# Mutating a minibinder against a UspA domain-containing protein

The target is a bacterial UspA domain-containing protein.

Target sequence: MIYRPKAGDFKNKPTPLDDRGGMSQEKILVPLGPDSRDLKAVHHALALAKRVKARVYLLFFRDASLKHGTPSLVEDACTEVIQTACEDGLQVSYHISESNYEDELLSVIESKHIDLIVMNHTETGLEKAIRRIIPLISCQVVQVRDKNDINFLS

Starting binder, the initial template: PISLRELKEILRRRGYRIIPREYAEYLREEGARVKEIRRRPPGSEEEEVLIVFVPAGAEEVELEELQ

Modelled complex:
Amino acid sequence: MIYRPKAGDFKNKPTPLDDRGGMSQEKILVPLGPDSRDLKAVHHALALAKRVKARVYLLFFRDASLKHGTPSLVEDACTEVIQTACEDGLQVSYHISESNYEDELLSVIESKHIDLIVMNHTETGLEKAIRRIIPLISCQVVQVRDKNDINFLS
Amino acid sequence: PISLRELKEILRRRGYRIIPREYAEYLREEGARVKEIRRRPPGSEEEEVLIVFVPAGAEEVELEELQ
């Protein structure tokens, strides 16, 4: 399949326009598989973004074999986390994908100019896809096991 | 003298990574190990500073020999 429909760009948080002082904003991607139940990568990315004023993109994968439009448990768990982060002034967007892992990851990394991918270490299928695309991307990839226990894949 | 490419490979094989300073500052605050390497690359008169993440439990003694 060569067509990758997107539900549009990441939802509804405008990029701040008031400081264009020549600083390039870092962009962090957190991909989350349909069976994900672990929020450590989300919390790591948000805590880092707060310190360095980065933008966070959450990419939720849904199982394409199930009834489409069915939210995953991790999507529901992240609703309040995202709302709280936005109230704290963080730039957080999310996108929902039923597409192939590798194709969607490559598309998002390129179109959003992702600098860092933060993922949970418990995501076996997603990890395999990430490892296959590492030769094709220039950004760093880190797995989070705990606040101070991370593993770089790239 | 070791080139930057050779240094990155040595570090990567041990799970170490050269990372941006601001990420290193965040990781250090969360309790991770972060080291600085100051070196003069082969054929250069200028010193460079590299910020290195050191994995939990990794032996760190050999990084001092690369300064």

The structures and binding changes described here come from a computational model, and none has been measured.

1. The binder mutation A32N is predicted to boost binding. In its loop, A32 only grazes target N148. Asparagine rests against that residue and adds a hydrogen bond to the backbone of target K147. The gain probably comes from a short polar side chain finding a partner in the target's loop, which alanine's methyl group cannot do. This variant becomes the template.

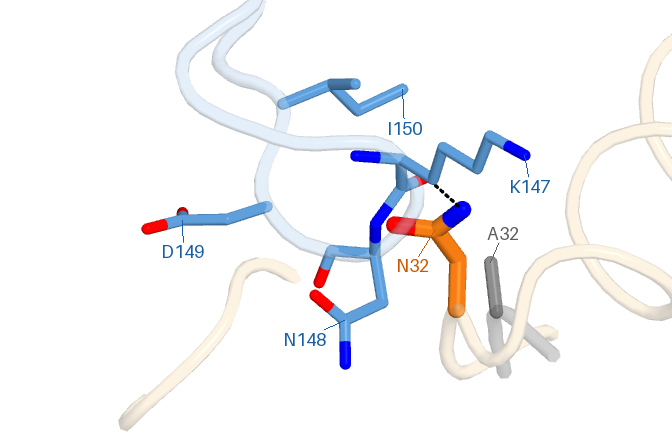
A32N beside target K147, N148, D149 and I150, with the old side chain gray, the new one orange and the target's residues blue. In every panel, a dashed line is a polar contact in that particular model; the text goes by what most predictions agree on, which may be fewer bonds.

2. N32Y makes the design far less likely to bind, by the model. The template's asparagine bonds to the backbone of target K147 and touches target N148, whereas the tyrosine variant cannot be placed reliably on the target. The ring may be too bulky for a site that suits a small amide. N32 stays.

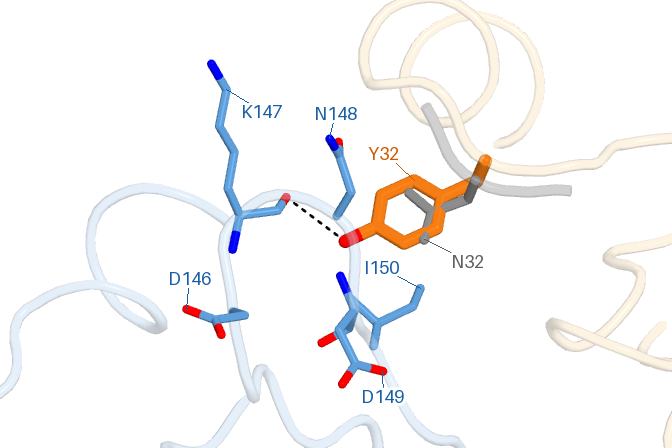
N32Y with the target segment from D146 to I150.

3. F53H gives a predicted gain. From the binder's second strand, phenylalanine and histidine both lie against target I150 and F152, so the contacts do not explain the difference. Histidine keeps a flat ring for packing while being smaller and more polar. H53 is carried forward.

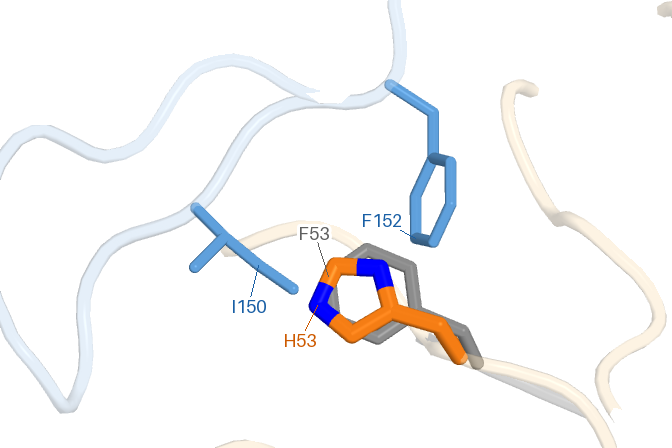
F53H near target I150 and F152, with the old binder superimposed on the new pose.

4. R17L is predicted to diminish binding. Arginine in this binder loop lies along target F152 and S154. Leucine keeps the F152 contact but trades S154 for target Q140, and the binder shifts its position. Losing touch with the end of the target chain may contribute to the loss. The template keeps R17.

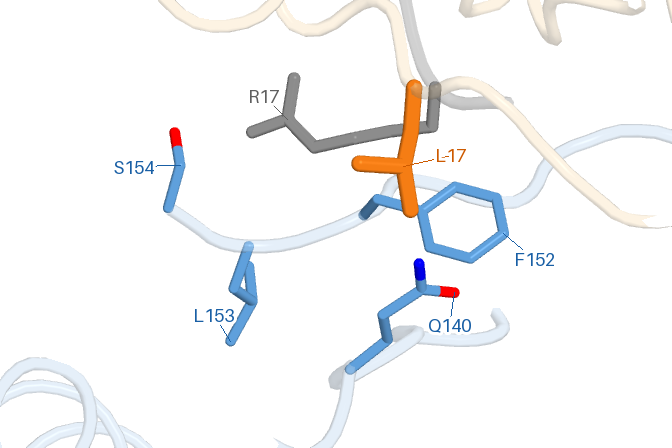
R17L with target Q140, F152, L153 and S154.

5. With Y23D, the predicted loss is large. Y23, in the binder's second helix, forms a hydrogen bond with target H44 and nestles among target H44, L48, L116 and F152. The model finds no dependable binding mode for the variant. Aspartate probably leaves this largely hydrophobic site underfilled and brings a charge that is costly to bury. The mutation is discarded.

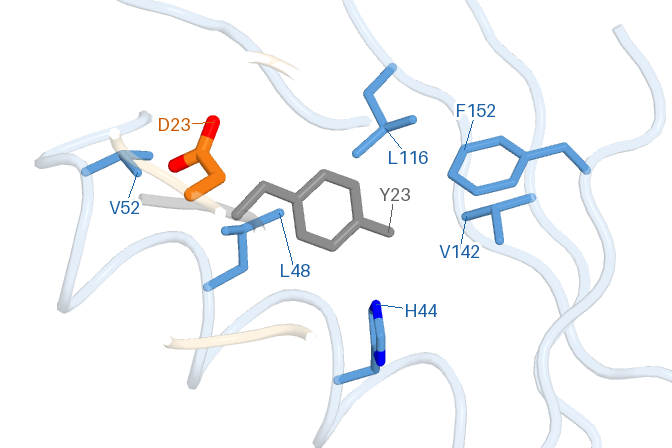
Y23D among target H44, L48, V52, L116, V142 and F152, with the variant overlaid on the earlier design's pose.

6. E30D is predicted to diminish binding sharply. E30 extends from the binder's second helix to touch target K147, and with aspartate the arrangement of the complex becomes uncertain. Since the charge is unchanged, the likelier causes are aspartate's shorter reach and its lower tendency to form a helix. E30 is retained.

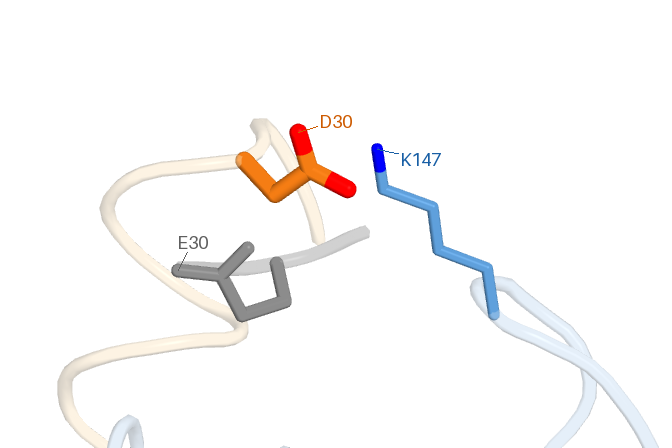
E30D next to target K147.

7. The variant combining Y26W and H53K is much less likely to bind, by the model. In the template, Y26 of the second helix lies against target H44, A47 and R51, while H53 meets target I150 and F152. No trustworthy complex emerges for the variant. Tryptophan could crowd the target's helix, and lysine could be a poor replacement for a ring on a hydrophobic surface, but their effects cannot be separated. Neither is kept.

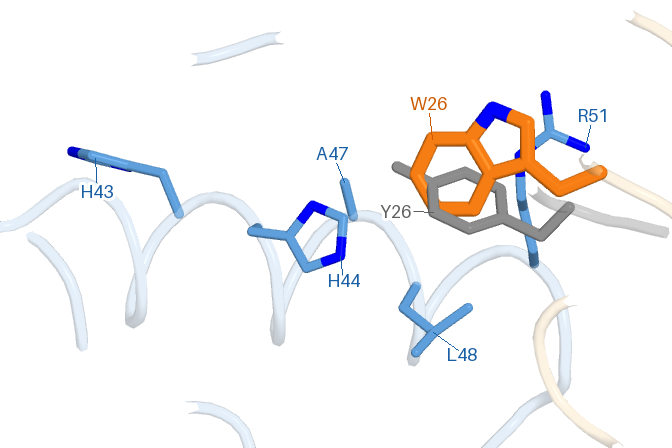
Y26W with target H43, H44, A47, L48 and R51.

8. R17I brings a large predicted loss. Arginine touches target F152 and S154, but the isoleucine variant has no well-defined position from which to read new contacts. It fares worse than the similarly hydrophobic leucine, perhaps because branching next to the backbone constrains the binder's loop. The template is unchanged.

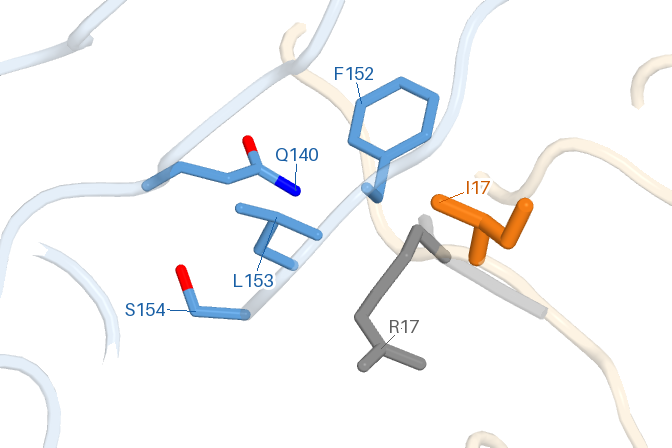
R17I beside target Q140, F152, L153 and S154.

9. I19D is predicted to diminish binding severely. I19, in the same binder loop, presses against the ring of target F152, and after the mutation the model cannot settle on a bound arrangement. As at binder position 23, a carboxylate is probably a poor substitute for a side chain that covers nonpolar surface. I19 remains.

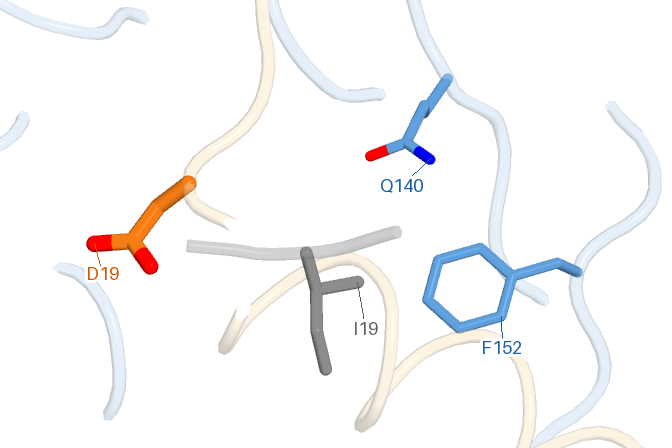
I19D near target Q140 and F152, with the variant superimposed on the earlier design's pose.

10. By the model, P20S makes the design more likely to bind. Neither proline nor serine at this loop position makes a lasting contact with the target, so the contacts offer no explanation. Releasing proline's backbone constraint might help neighboring binder residues such as I19 and Y23 settle into place. S20 joins the template.

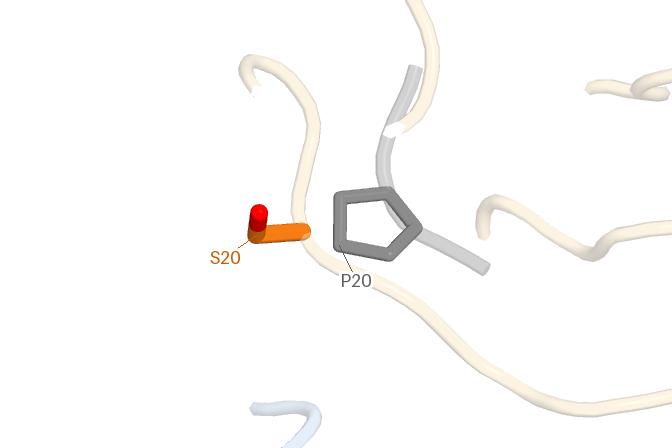
P20S, with no target residue near enough to be drawn.

11. E48D leaves predicted binding essentially unchanged. The position lies in the binder's second strand, and neither side chain engages the target consistently. The same substitution brings a large predicted loss at binder position 30, which does touch the target, so how conservative a mutation is depends on where it falls. The template keeps E48.

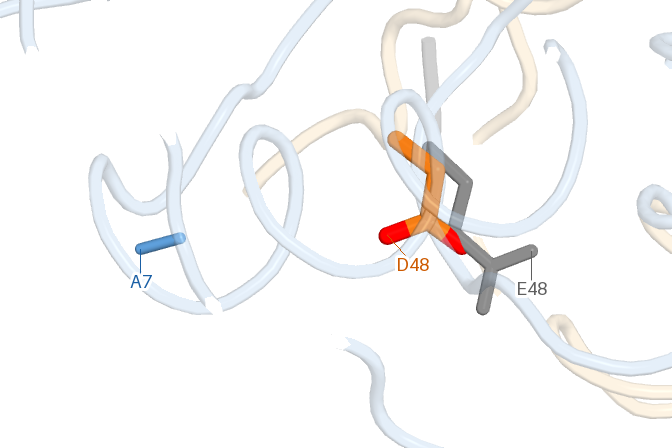
E48D with target A7.

12. E29K produces a predicted loss. E29, in the binder's second helix, forms a salt bridge with target R51. Lysine instead puts a positive charge close to that arginine, and the exchange of attraction for repulsion is the likely cause. E29 stays.

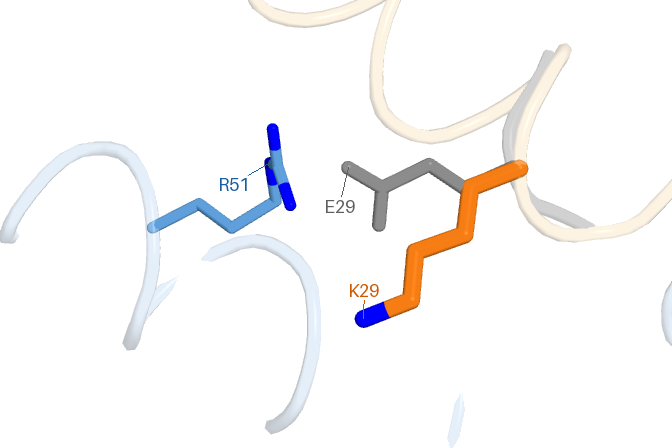
E29K next to target R51.

13. Together, E25R and H53R are predicted to diminish binding greatly. E25, in the second helix, has no persistent target contact in this template, while H53 rests on target I150 and F152. The variant's placement is too uncertain to interpret. Both variants with a long, positive side chain at binder position 53 fare badly, which suggests a mismatch there, but each carries another mutation that could be responsible. The pair is dropped.

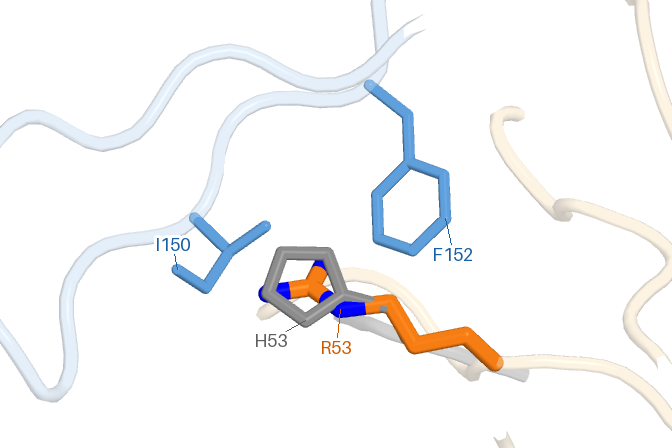
H53R beside target I150 and F152.

14. I18L with N32M makes the design less likely to bind, by the model. Binder loop residue 18 keeps its hydrogen bond to target Q140, which it makes through its backbone. M32 still touches target N148 and I150 but lacks asparagine's hydrogen bonds to the backbone of target K147 and D149. Elsewhere, binder R17 lets go of target S154, and binder E30 loses contact with target K147. The result fits a preference for asparagine at position 32, although I18L may share the responsibility. Neither mutation is carried forward.

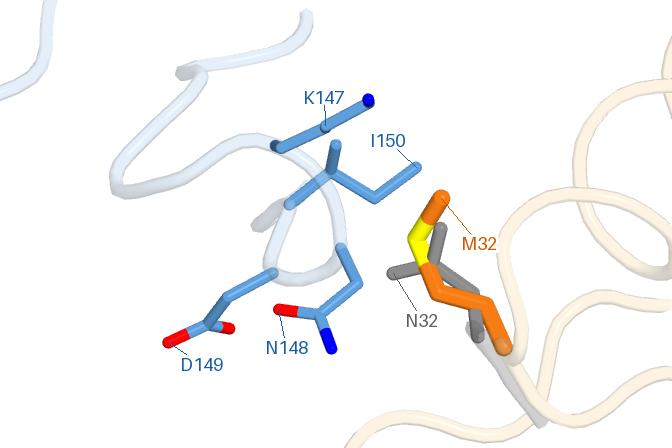
N32M with target K147, N148, D149 and I150.

15. Pairing R17H with E46L gives a predicted loss. In this template, R17 touches target F152 and S154 and forms a hydrogen bond with the S154 backbone. Histidine keeps F152 and gains packing and a hydrogen bond with target Q140, but gives up S154. Binder loop residue 46 has no stable target contact before or after. The lost S154 contact echoes R17L and may matter, though an indirect effect of E46L cannot be excluded. The template stays as it is.

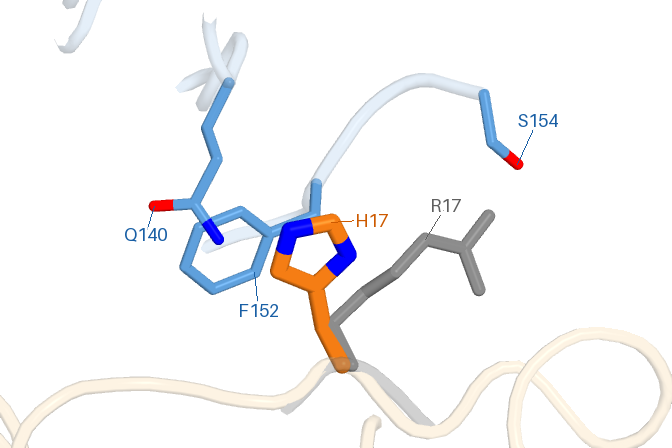
R17H near target Q140, F152 and S154.

16. Pairing R17E with Y26F is predicted to boost binding. E17 gives up target S154, lies against target Q140 and F152, and forms a hydrogen bond with Q140. F26 retains tyrosine's contacts with target A47, L48 and R51, but no longer touches target H44. The binder also shifts, with its R12 now reaching target S154 and its E30 forming a salt bridge with target K147. Histidine at position 17 also bonds to Q140, so that bond alone is an unlikely explanation. The recovered S154 contact and the new salt bridge may matter more, and neither mutation can be credited separately. Both enter the template.

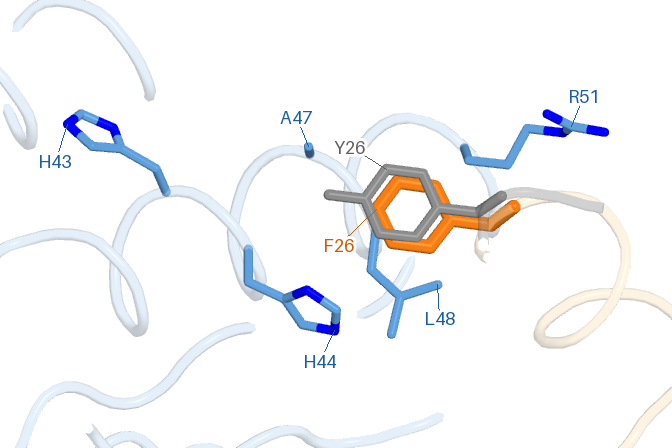
Y26F with target H43, H44, A47, L48 and R51.

The best design carries R17E, P20S, Y26F, A32N and F53H. By the model, it is far more likely to bind than the starting design, and its interface is predicted with confidence.

Final sequence: PISLRELKEILRRRGYEIISREYAEFLREEGNRVKEIRRRPPGSEEEEVLIVHVPAGAEEVELEELQ

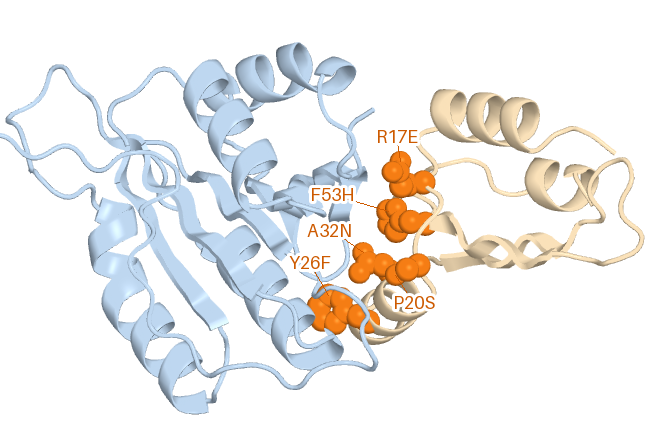
The whole final complex, with the target pale blue, the binder pale orange and the side chains that differ from the start shown as orange spheres.

The predictions favor a binder that covers the hydrophobic surface formed by target L48, L116, I150 and F152. On the binder, this means nonpolar side chains at positions 19 and 27, a tyrosine at 23 that also bonds to target H44, an aromatic ring such as phenylalanine at 26, and a compact ring at 53, where histidine is preferred to phenylalanine.

Around this core, they favor polar groups of suitable charge and reach. Binder E29 and, less consistently, E25 pair with target R51, binder E30 pairs with target K147, and binder N32 bonds to the K147 backbone. Target Q140 is held by binder E17 and the backbone of residue 18, while binder R12 covers target S154. The support for E17 and F26 applies only to the pair. Serine is favored over proline at binder position 20, despite making no steady contact.

The predictions argue against aspartate at binder positions 19, 23 or 30, a positive charge at 29, tyrosine at 32, and leucine or isoleucine at 17. Histidine at 17, tryptophan at 26, methionine at 32, and lysine or arginine at 53 are also suspect, although each is tested only alongside another mutation.